Client: The target is the DUF3194 domain-containing protein from Thermogladius calderae.

Target sequence: MGLNLDNIKDDDMEEIALRVEEAIRDFIDEKARGLVEADVIVRLEKTTERVNVVIDVRLRGGVTGGALDIDTLLRDSVNVGKRKFEELICKYAKGTT

Starting binder: MSKEYKGPVFMVMFNGKYYYATLDENGNLVVEEKEPTIETLEMLIKIREERLRKAEEEEGEEYEYKRSFYRETIEDLKAMLERKKAAQ

Co-folded model of the target and the binder:
């Protein structure tokens, strides 16, 4: 099913960004088990053929305690954001086939 | 190609490092470390400055932590921005 980016308004982009941000932050908070605090920014930028998804994650706390694999956390956090973004953006393809 | 949409491009800054994330043939993310653009840094600074201003209007330990965190992050981003501008 194809996406028509013209069906996505600026308010929708803002809501999608907030929901993706929340999903990523919730994932990091759960995975980190209270060892770190996360500040997550997600912004969407619509172009003619795609959506640029800017994800900025900042961590504060005991990240270096050895219990937290930073590379895995990065990859998993981006995958969480990807899945949530795809879930939300697909709602705007309704009714086109 | 029948699709109007070519998929997302992820531009990720994680804990002070910047990455581009693309999808491979299996839908897995491939992450490369890259420096952010000046435009991206300016956007991230602006967003955090707005969040700091909002947090400065609030009381409580959670907001004290957020204000400190935002100030620290803004300082780091501005230092990165200035280094990048100086390299041009």
């Amino acid at each position: 099913m194809g996406l028509n980016l013209d069906n996505i308004k600026d308010d929708d982009m803002e809501e999608i960004a907030l929901r993706v941000e929340e999903a990523i932050r919730d994932f990091i908070d759960e995975k980190a088990r209270g060892l770190v605090e996360a500040d997550v920014i997600v912004r969407l930028e619509k172009t003619t053929e795609r959506v640029n998804v800017v994800i900025d994650v900042r961590l504060r706390g005991g990240v270096t305690g050895g219990a937290l694999d930073i590379d895995t956390l990065l990859r998993d956090s981006v995958n969480v954001g990807k899945r949530k973004f795809e879930e939300l953006i697909c709602k705007y393809a309704k009714g086109t086939t | 190609m029948s699709k109007e949409y070519k998929g997302p491009v992820f531009m990720v800054m994680f804990n002070g490092k910047y990455y581009y994330a693309t999808l491979d043939e299996n839908g897995n993310l491939v992450v490369e470390e890259k420096e952010p653009t000046i435009e991206t840094l300016e956007m991230l600074i602006k967003i955090r400055e707005e969040r700091l201003r909002k947090a400065e209007e609030e009381e409580g330990e959670e907001y004290e932590y957020k204000r400190s965190f935002y100030r620290e992050t803004i300082e780091d981003l501005k230092a990165m921005l200035e280094r990048k501008k100086a390299a041009q």

Consultant: All structures and binding changes here are predicted by a model, not measured.

Client: The binder's K6 has a backbone hydrogen bond to target E49, and its E72 a salt bridge to target R60. Would K6R+E72A leave binding unaffected?

Consultant: No, predicted binding drops. R6 loses E49 and sits near the target's like-charged R50, while A72 gives up the bridge. Either could be responsible.

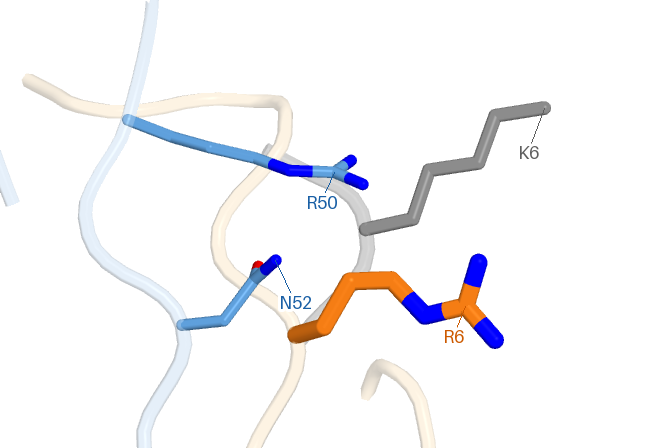
K6R near target R50 and N52, with the old binder overlaid on the new pose, the old side chain gray, the new orange and target residues blue. Each close-up shows one of several predicted models, with close polar atoms joined by dashes; only those that persist from model to model count as bonds in the text.

Client: The binder's loop residue P8 rests against target F85. Which binds more tightly, P8F or the incumbent?

Consultant: The incumbent, the model says. F8 keeps F85 and adds target V53 and K82, so contacts hardly explain the loss. Proline's rigidity may matter more.

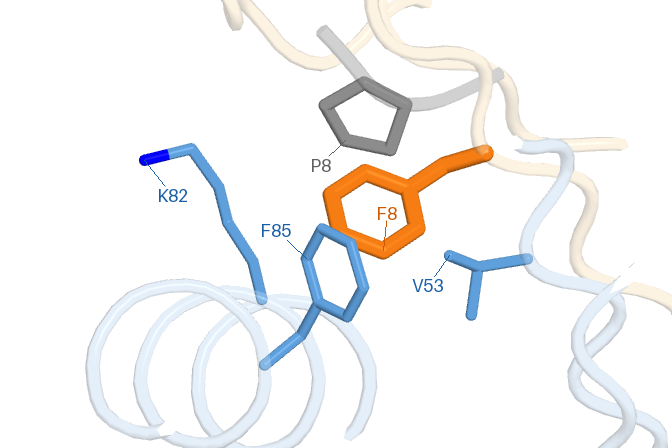
P8F with target V53, K82 and F85, old binder overlaid.

Client: M11, in the binder's first strand, touches target N52 and V54 and pairs with the backbone of V53 and I55. What is your estimate for M11K?

Consultant: It likely improves binding, and becomes the incumbent. K11 keeps the strand pairing and adds a salt bridge to target E45, suggesting this spot suits a flexible, polar side chain.

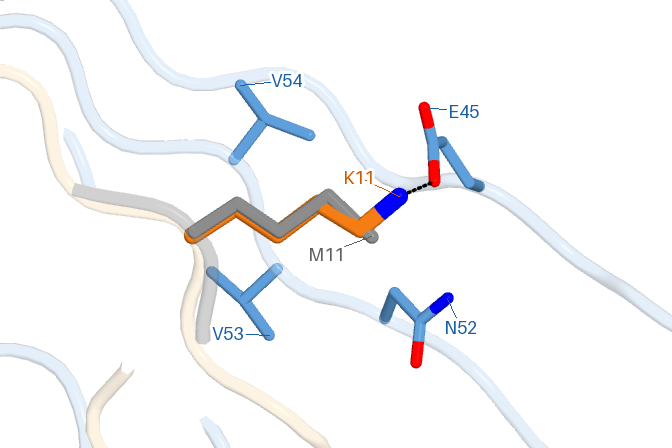
M11K with target E45, N52 and V54.

Client: The binder's F14 lies against target V57, L59, I70, L73 and L74, and its R48 forms salt bridges with target D39 and D56. Say we make F14H+R48K: gain, loss or no real change?

Consultant: A large predicted loss. K48 keeps the bridges, whereas H14 loses V57 and L73. A polar ring in that hydrophobic patch is the likelier culprit, though neither substitution is isolated.

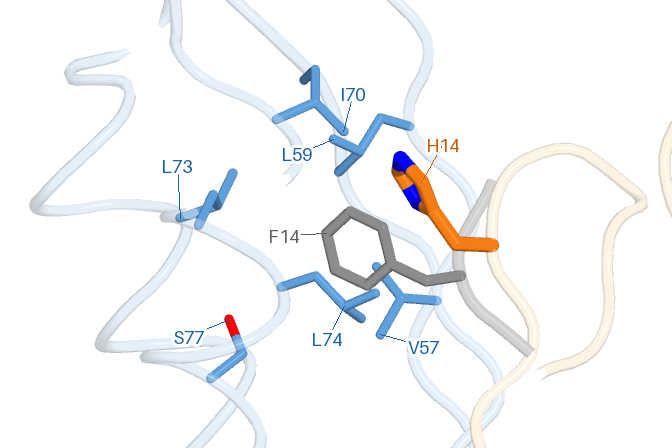
F14H with target V57, L59, I70, L73 and L74.

Client: The binder's K11 pairs with target E45. Does K11F leave binding better or worse?

Consultant: Worse, as modelled. F11 keeps the backbone pairing and touches target N52 and V54, but the bridge is gone. A bulky nonpolar ring probably suits these partly polar surroundings poorly.

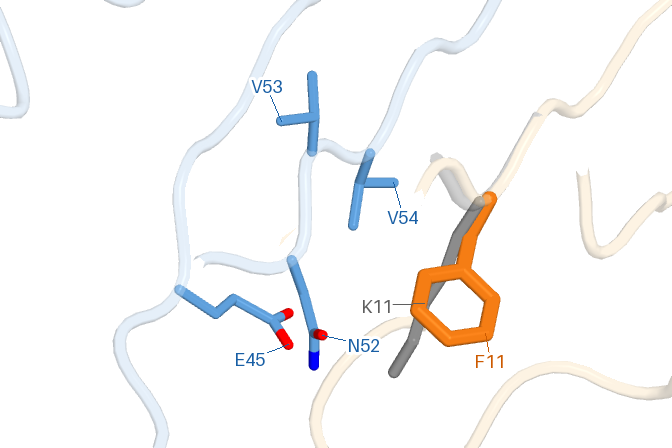
K11F with target E45, N52 and V54.

Client: The binder's loop residue G16 grazes target R58, while R51, in its first helix, bridges to target E21 and touches I41. Does G16E+R51Q give better affinity?

Consultant: No, far poorer predicted affinity. E16 gains a bridge to R58, but Q51 loses E21 and only skims I41. Losing that anchor could hurt, as could removing a flexible glycine from the loop.

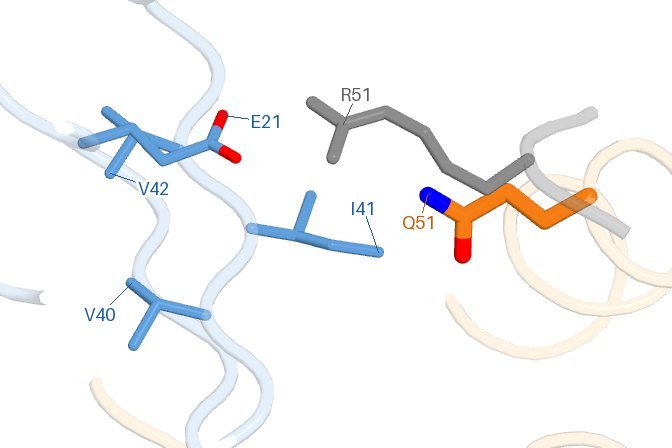
R51Q with target E21 and I41.

Client: Y5, near the binder's N-terminus, touches target L3 and R50. Is binding unaffected by Y5E?

Consultant: Essentially yes, in the prediction, and the incumbent stays. E5 has no lasting target contact, so the tyrosine's peripheral contacts seem to count for little.

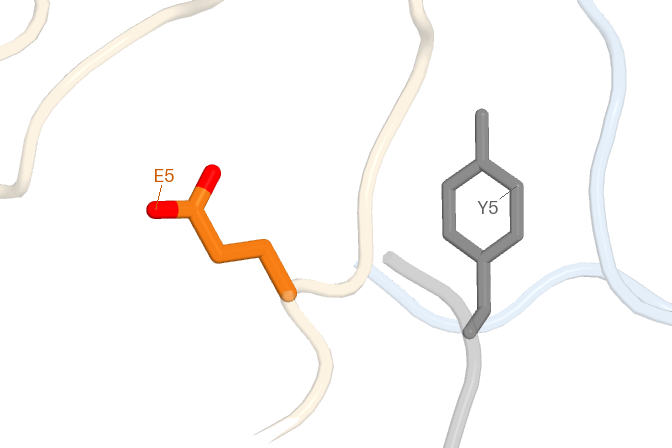
Y5E, old binder overlaid, with no target residue close enough to draw.

Client: Besides bridging to target D39 and D56, the binder's R48 touches target I41 and sits near the like-charged R58. Which binds more tightly, R48Y or the incumbent?

Consultant: The incumbent is expected to. Y48 keeps I41 and hydrogen-bonds to D56, but that apparently fails to repay the lost bridges or the cost of fitting a large ring.

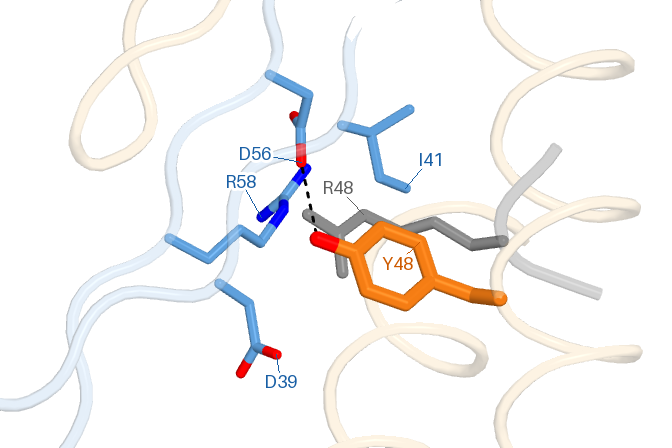
R48Y with target D39, I41, D56 and R58.

Client: I47, in the binder's first helix, leans on target I41 and R43. Would I47K improve, impair or maintain binding?

Consultant: It likely impairs it. K47 touches both residues but brings a positive charge beside R43, where an uncharged hydrophobic side chain presumably sits more comfortably.

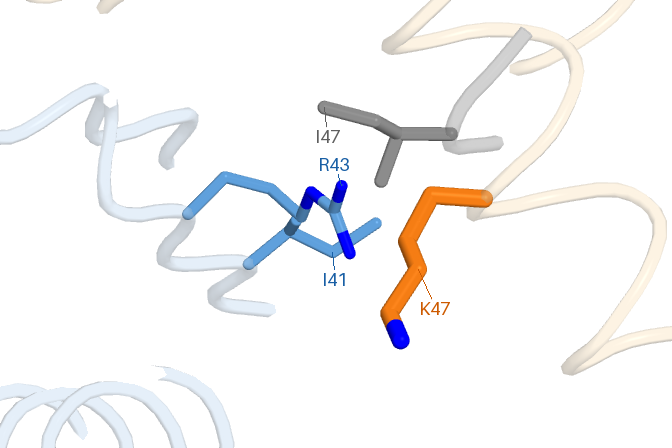
I47K with target I41 and R43.

Client: The binder's R48 bridges to target D39 and D56, and F69, in its second helix, covers target D39, R58, L59 and R60. Gain or loss with R48H+F69M?

Consultant: A predicted gain, and both substitutions enter the incumbent. H48 touches I41 and D56 without the bridges, and M69 keeps D39 and R60. Relief of repulsion from R58 or a more adaptable methionine might help, but the credit cannot be divided.

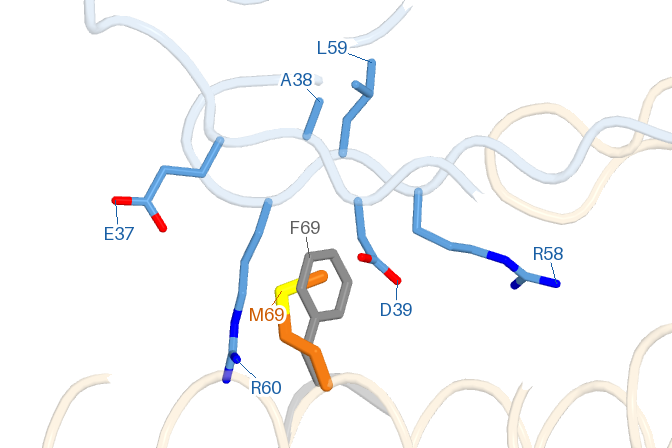
F69M with target D39, R58, L59 and R60.

Client: The binder's F14 occupies the hydrophobic patch around target L59 and L74, and its H48 touches target I41 and D56. Is F14Y+H48E better or worse?

Consultant: Far worse in the model, which finds no reliable bound arrangement. A hydroxyl in the patch and a negative charge near target D39 and D56 are both plausible causes.

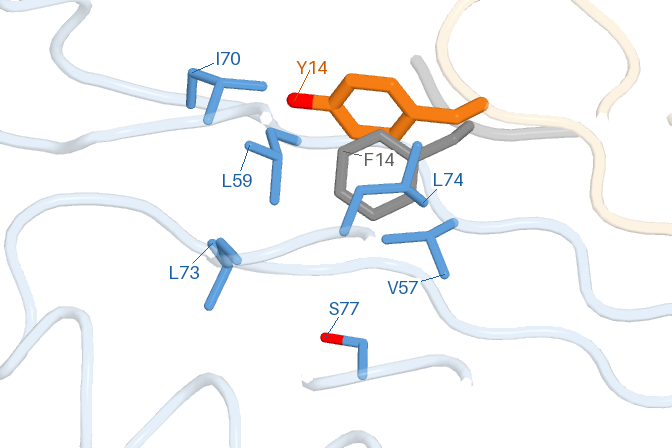
F14Y with target V57, L59, I70, L73 and L74.

Client: The binder's strand residue F10 contacts target V53, V78 and K82. Does F10W raise affinity?

Consultant: No, computed affinity is poorer. W10 keeps those neighbours and adds target I55, G81 and F85. The larger ring may crowd the space between the target's strand and helix.

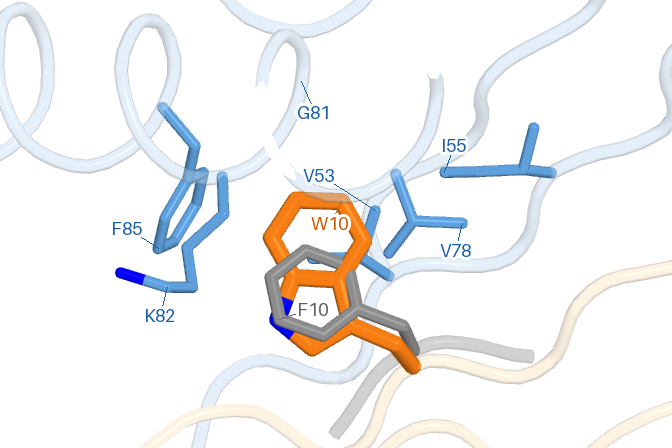
F10W with target V53, I55, V78, K82 and F85.

Client: The binder's K11 bridges to target E45 and touches N52 and V54. Would K11R leave binding unchanged?

Consultant: No, it is predicted to fall. R11 keeps its charge and backbone pairing but loses E45 and N52. Its broad tip may fit less well.

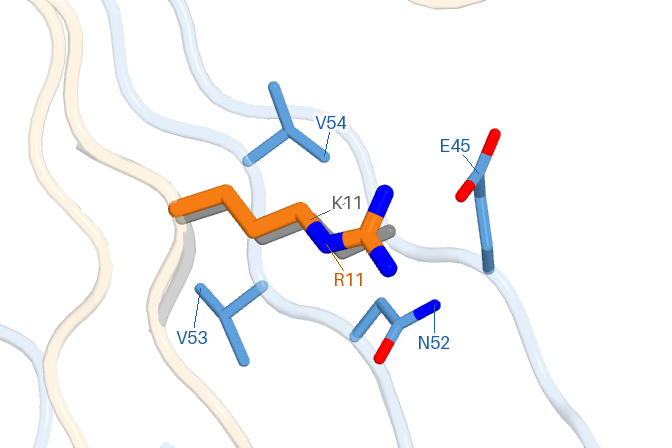
K11R with target E45, N52 and V54.

Client: The binder's K11 has that E45 bridge, and A21, in its second strand, just brushes target V78. How does K11Q+A21V compare with the incumbent?

Consultant: They look equivalent in the model, so the incumbent stays. Q11 retains only the backbone pairing, and V21 still just brushes V78. Either a slim polar residue can do without the bridge, or valine offsets its loss.

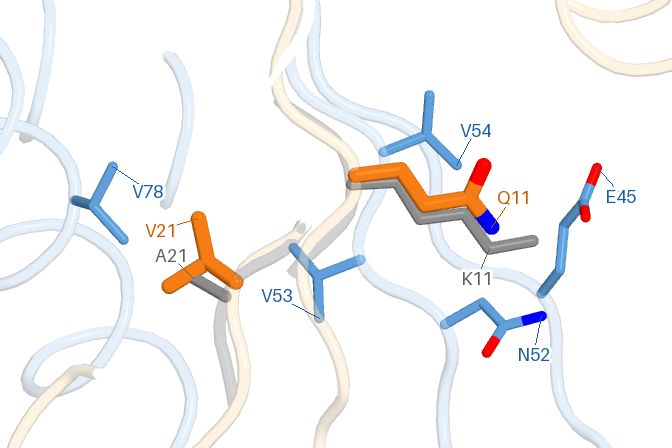
K11Q and A21V with target E45, N52, V54 and V78.

Client: The binder's loop residue G7 makes a backbone hydrogen bond to target R50, and its A21 grazes target V78. Your estimate for G7D+A21V?

Consultant: It likely improves binding, and both are carried forward. D7 only skims R50, and V21 remains marginal. Elsewhere, binder V9 trades its hydrogen bond with target V51 for one with N52, and binder L29 reaches target R75. A subtle repositioning may be responsible, but neither substitution is isolated.

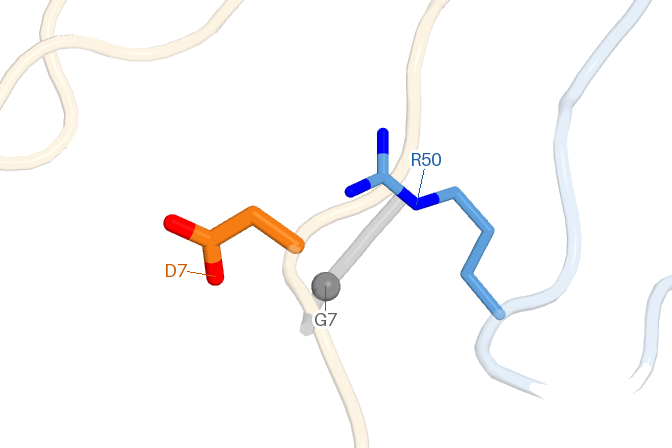
G7D with target R50.

Client: The binder's P8 still rests on target F85. Gain or loss with P8V?

Consultant: A modelled loss. V8 keeps F85 and the binder gains backbone bonds to target V51, but binder K6 loses its hold on target E49. As with phenylalanine, the loop may miss proline's constraint.

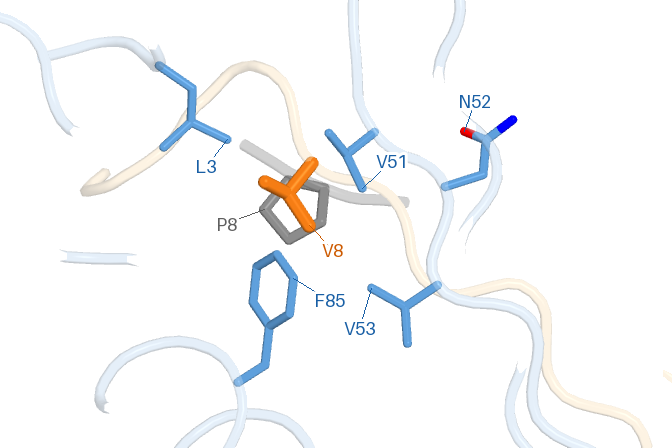
P8V with target V51, V53 and F85.

Client: The binder's M13 pairs with the backbone of target I55 and V57 and touches D56, while T73, in its second helix, touches target R58. Better or worse with M13L+T73A?

Consultant: Far worse, by prediction, and the binder docks differently. A73 still meets R58, but L13 loses the strand pairing and lies against target L74. That suggests trouble at binder position 13, though this mutant cannot separate the substitutions.

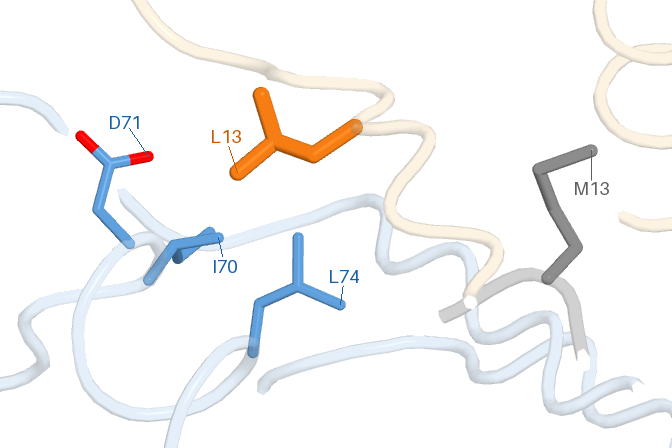
M13L with target I70, D71 and L74, old binder overlaid.

Client: The binder's K6 holds target E49 by backbone bond and salt bridge and touches R50, while its P8 meets target F85. Does K6P+P8V improve affinity?

Consultant: No, predicted affinity is poorer. V8 keeps F85, but P6 loses E49 and only grazes target G2. Proline has neither the charge nor the backbone NH of lysine. P8V is unfavorable by itself, though, so the share due to K6P is unclear.

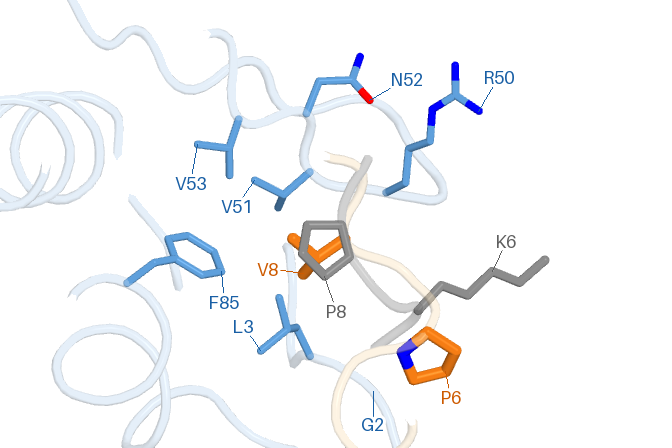
K6P and P8V with target G2, R50 and F85.

Client: The binder's M13 pairs with the target strand and touches D56. Would M13L alone leave binding unaffected?

Consultant: No, predicted binding drops sharply, with no dependable docking, so this substitution needs no help from T73A to do harm. Branched leucine may not fit where slender methionine does, disturbing the strand pairing or the binder's own packing.

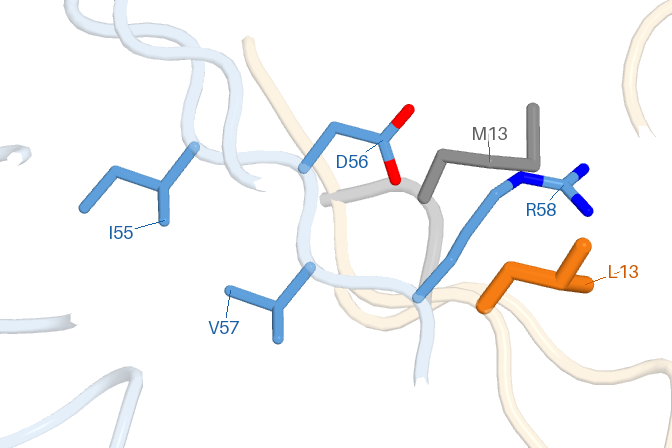
M13L with target I55, D56, V57 and R58.

Client: Which design is best overall?

Consultant: The one carrying G7D+M11K+A21V+R48H+F69M. It is predicted to bind far better than the start, with a confidently modelled interface.

Final binder: MSKEYKDPVFKVMFNGKYYYVTLDENGNLVVEEKEPTIETLEMLIKIHEERLRKAEEEEGEEYEYKRSMYRETIEDLKAMLERKKAAQ

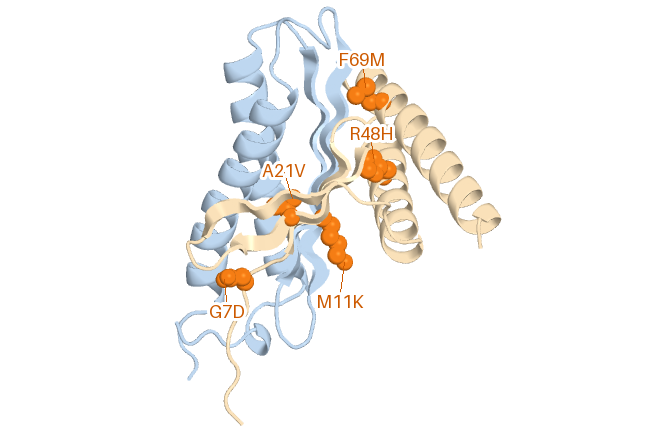
The final complex, target pale blue and binder pale orange, with side chains that differ from the start as orange spheres.

Client: What does this target want from a binder?

Consultant: The predictions favor a binder strand, residues 9 to 15, paired with the target's V53 to V57. Along it they favor phenylalanine at 10, lysine or perhaps glutamine at 11 near target E45, methionine at 13, and phenylalanine at 14 in the hydrophobic patch. Proline suits binder position 8, while the side chain at 5 seems dispensable.

In the binder's helices, they favor hydrophobic I47 against target I41, the H48 and M69 combination, and probably the salt bridges from R51 to target E21 and from E72 to target R60.

They disfavor leucine at binder position 13, tryptophan at 10, phenylalanine or arginine at 11, lysine at 47, tyrosine at 48 and probably polar rings at 14. Extra contacts alone do not ensure better predicted binding.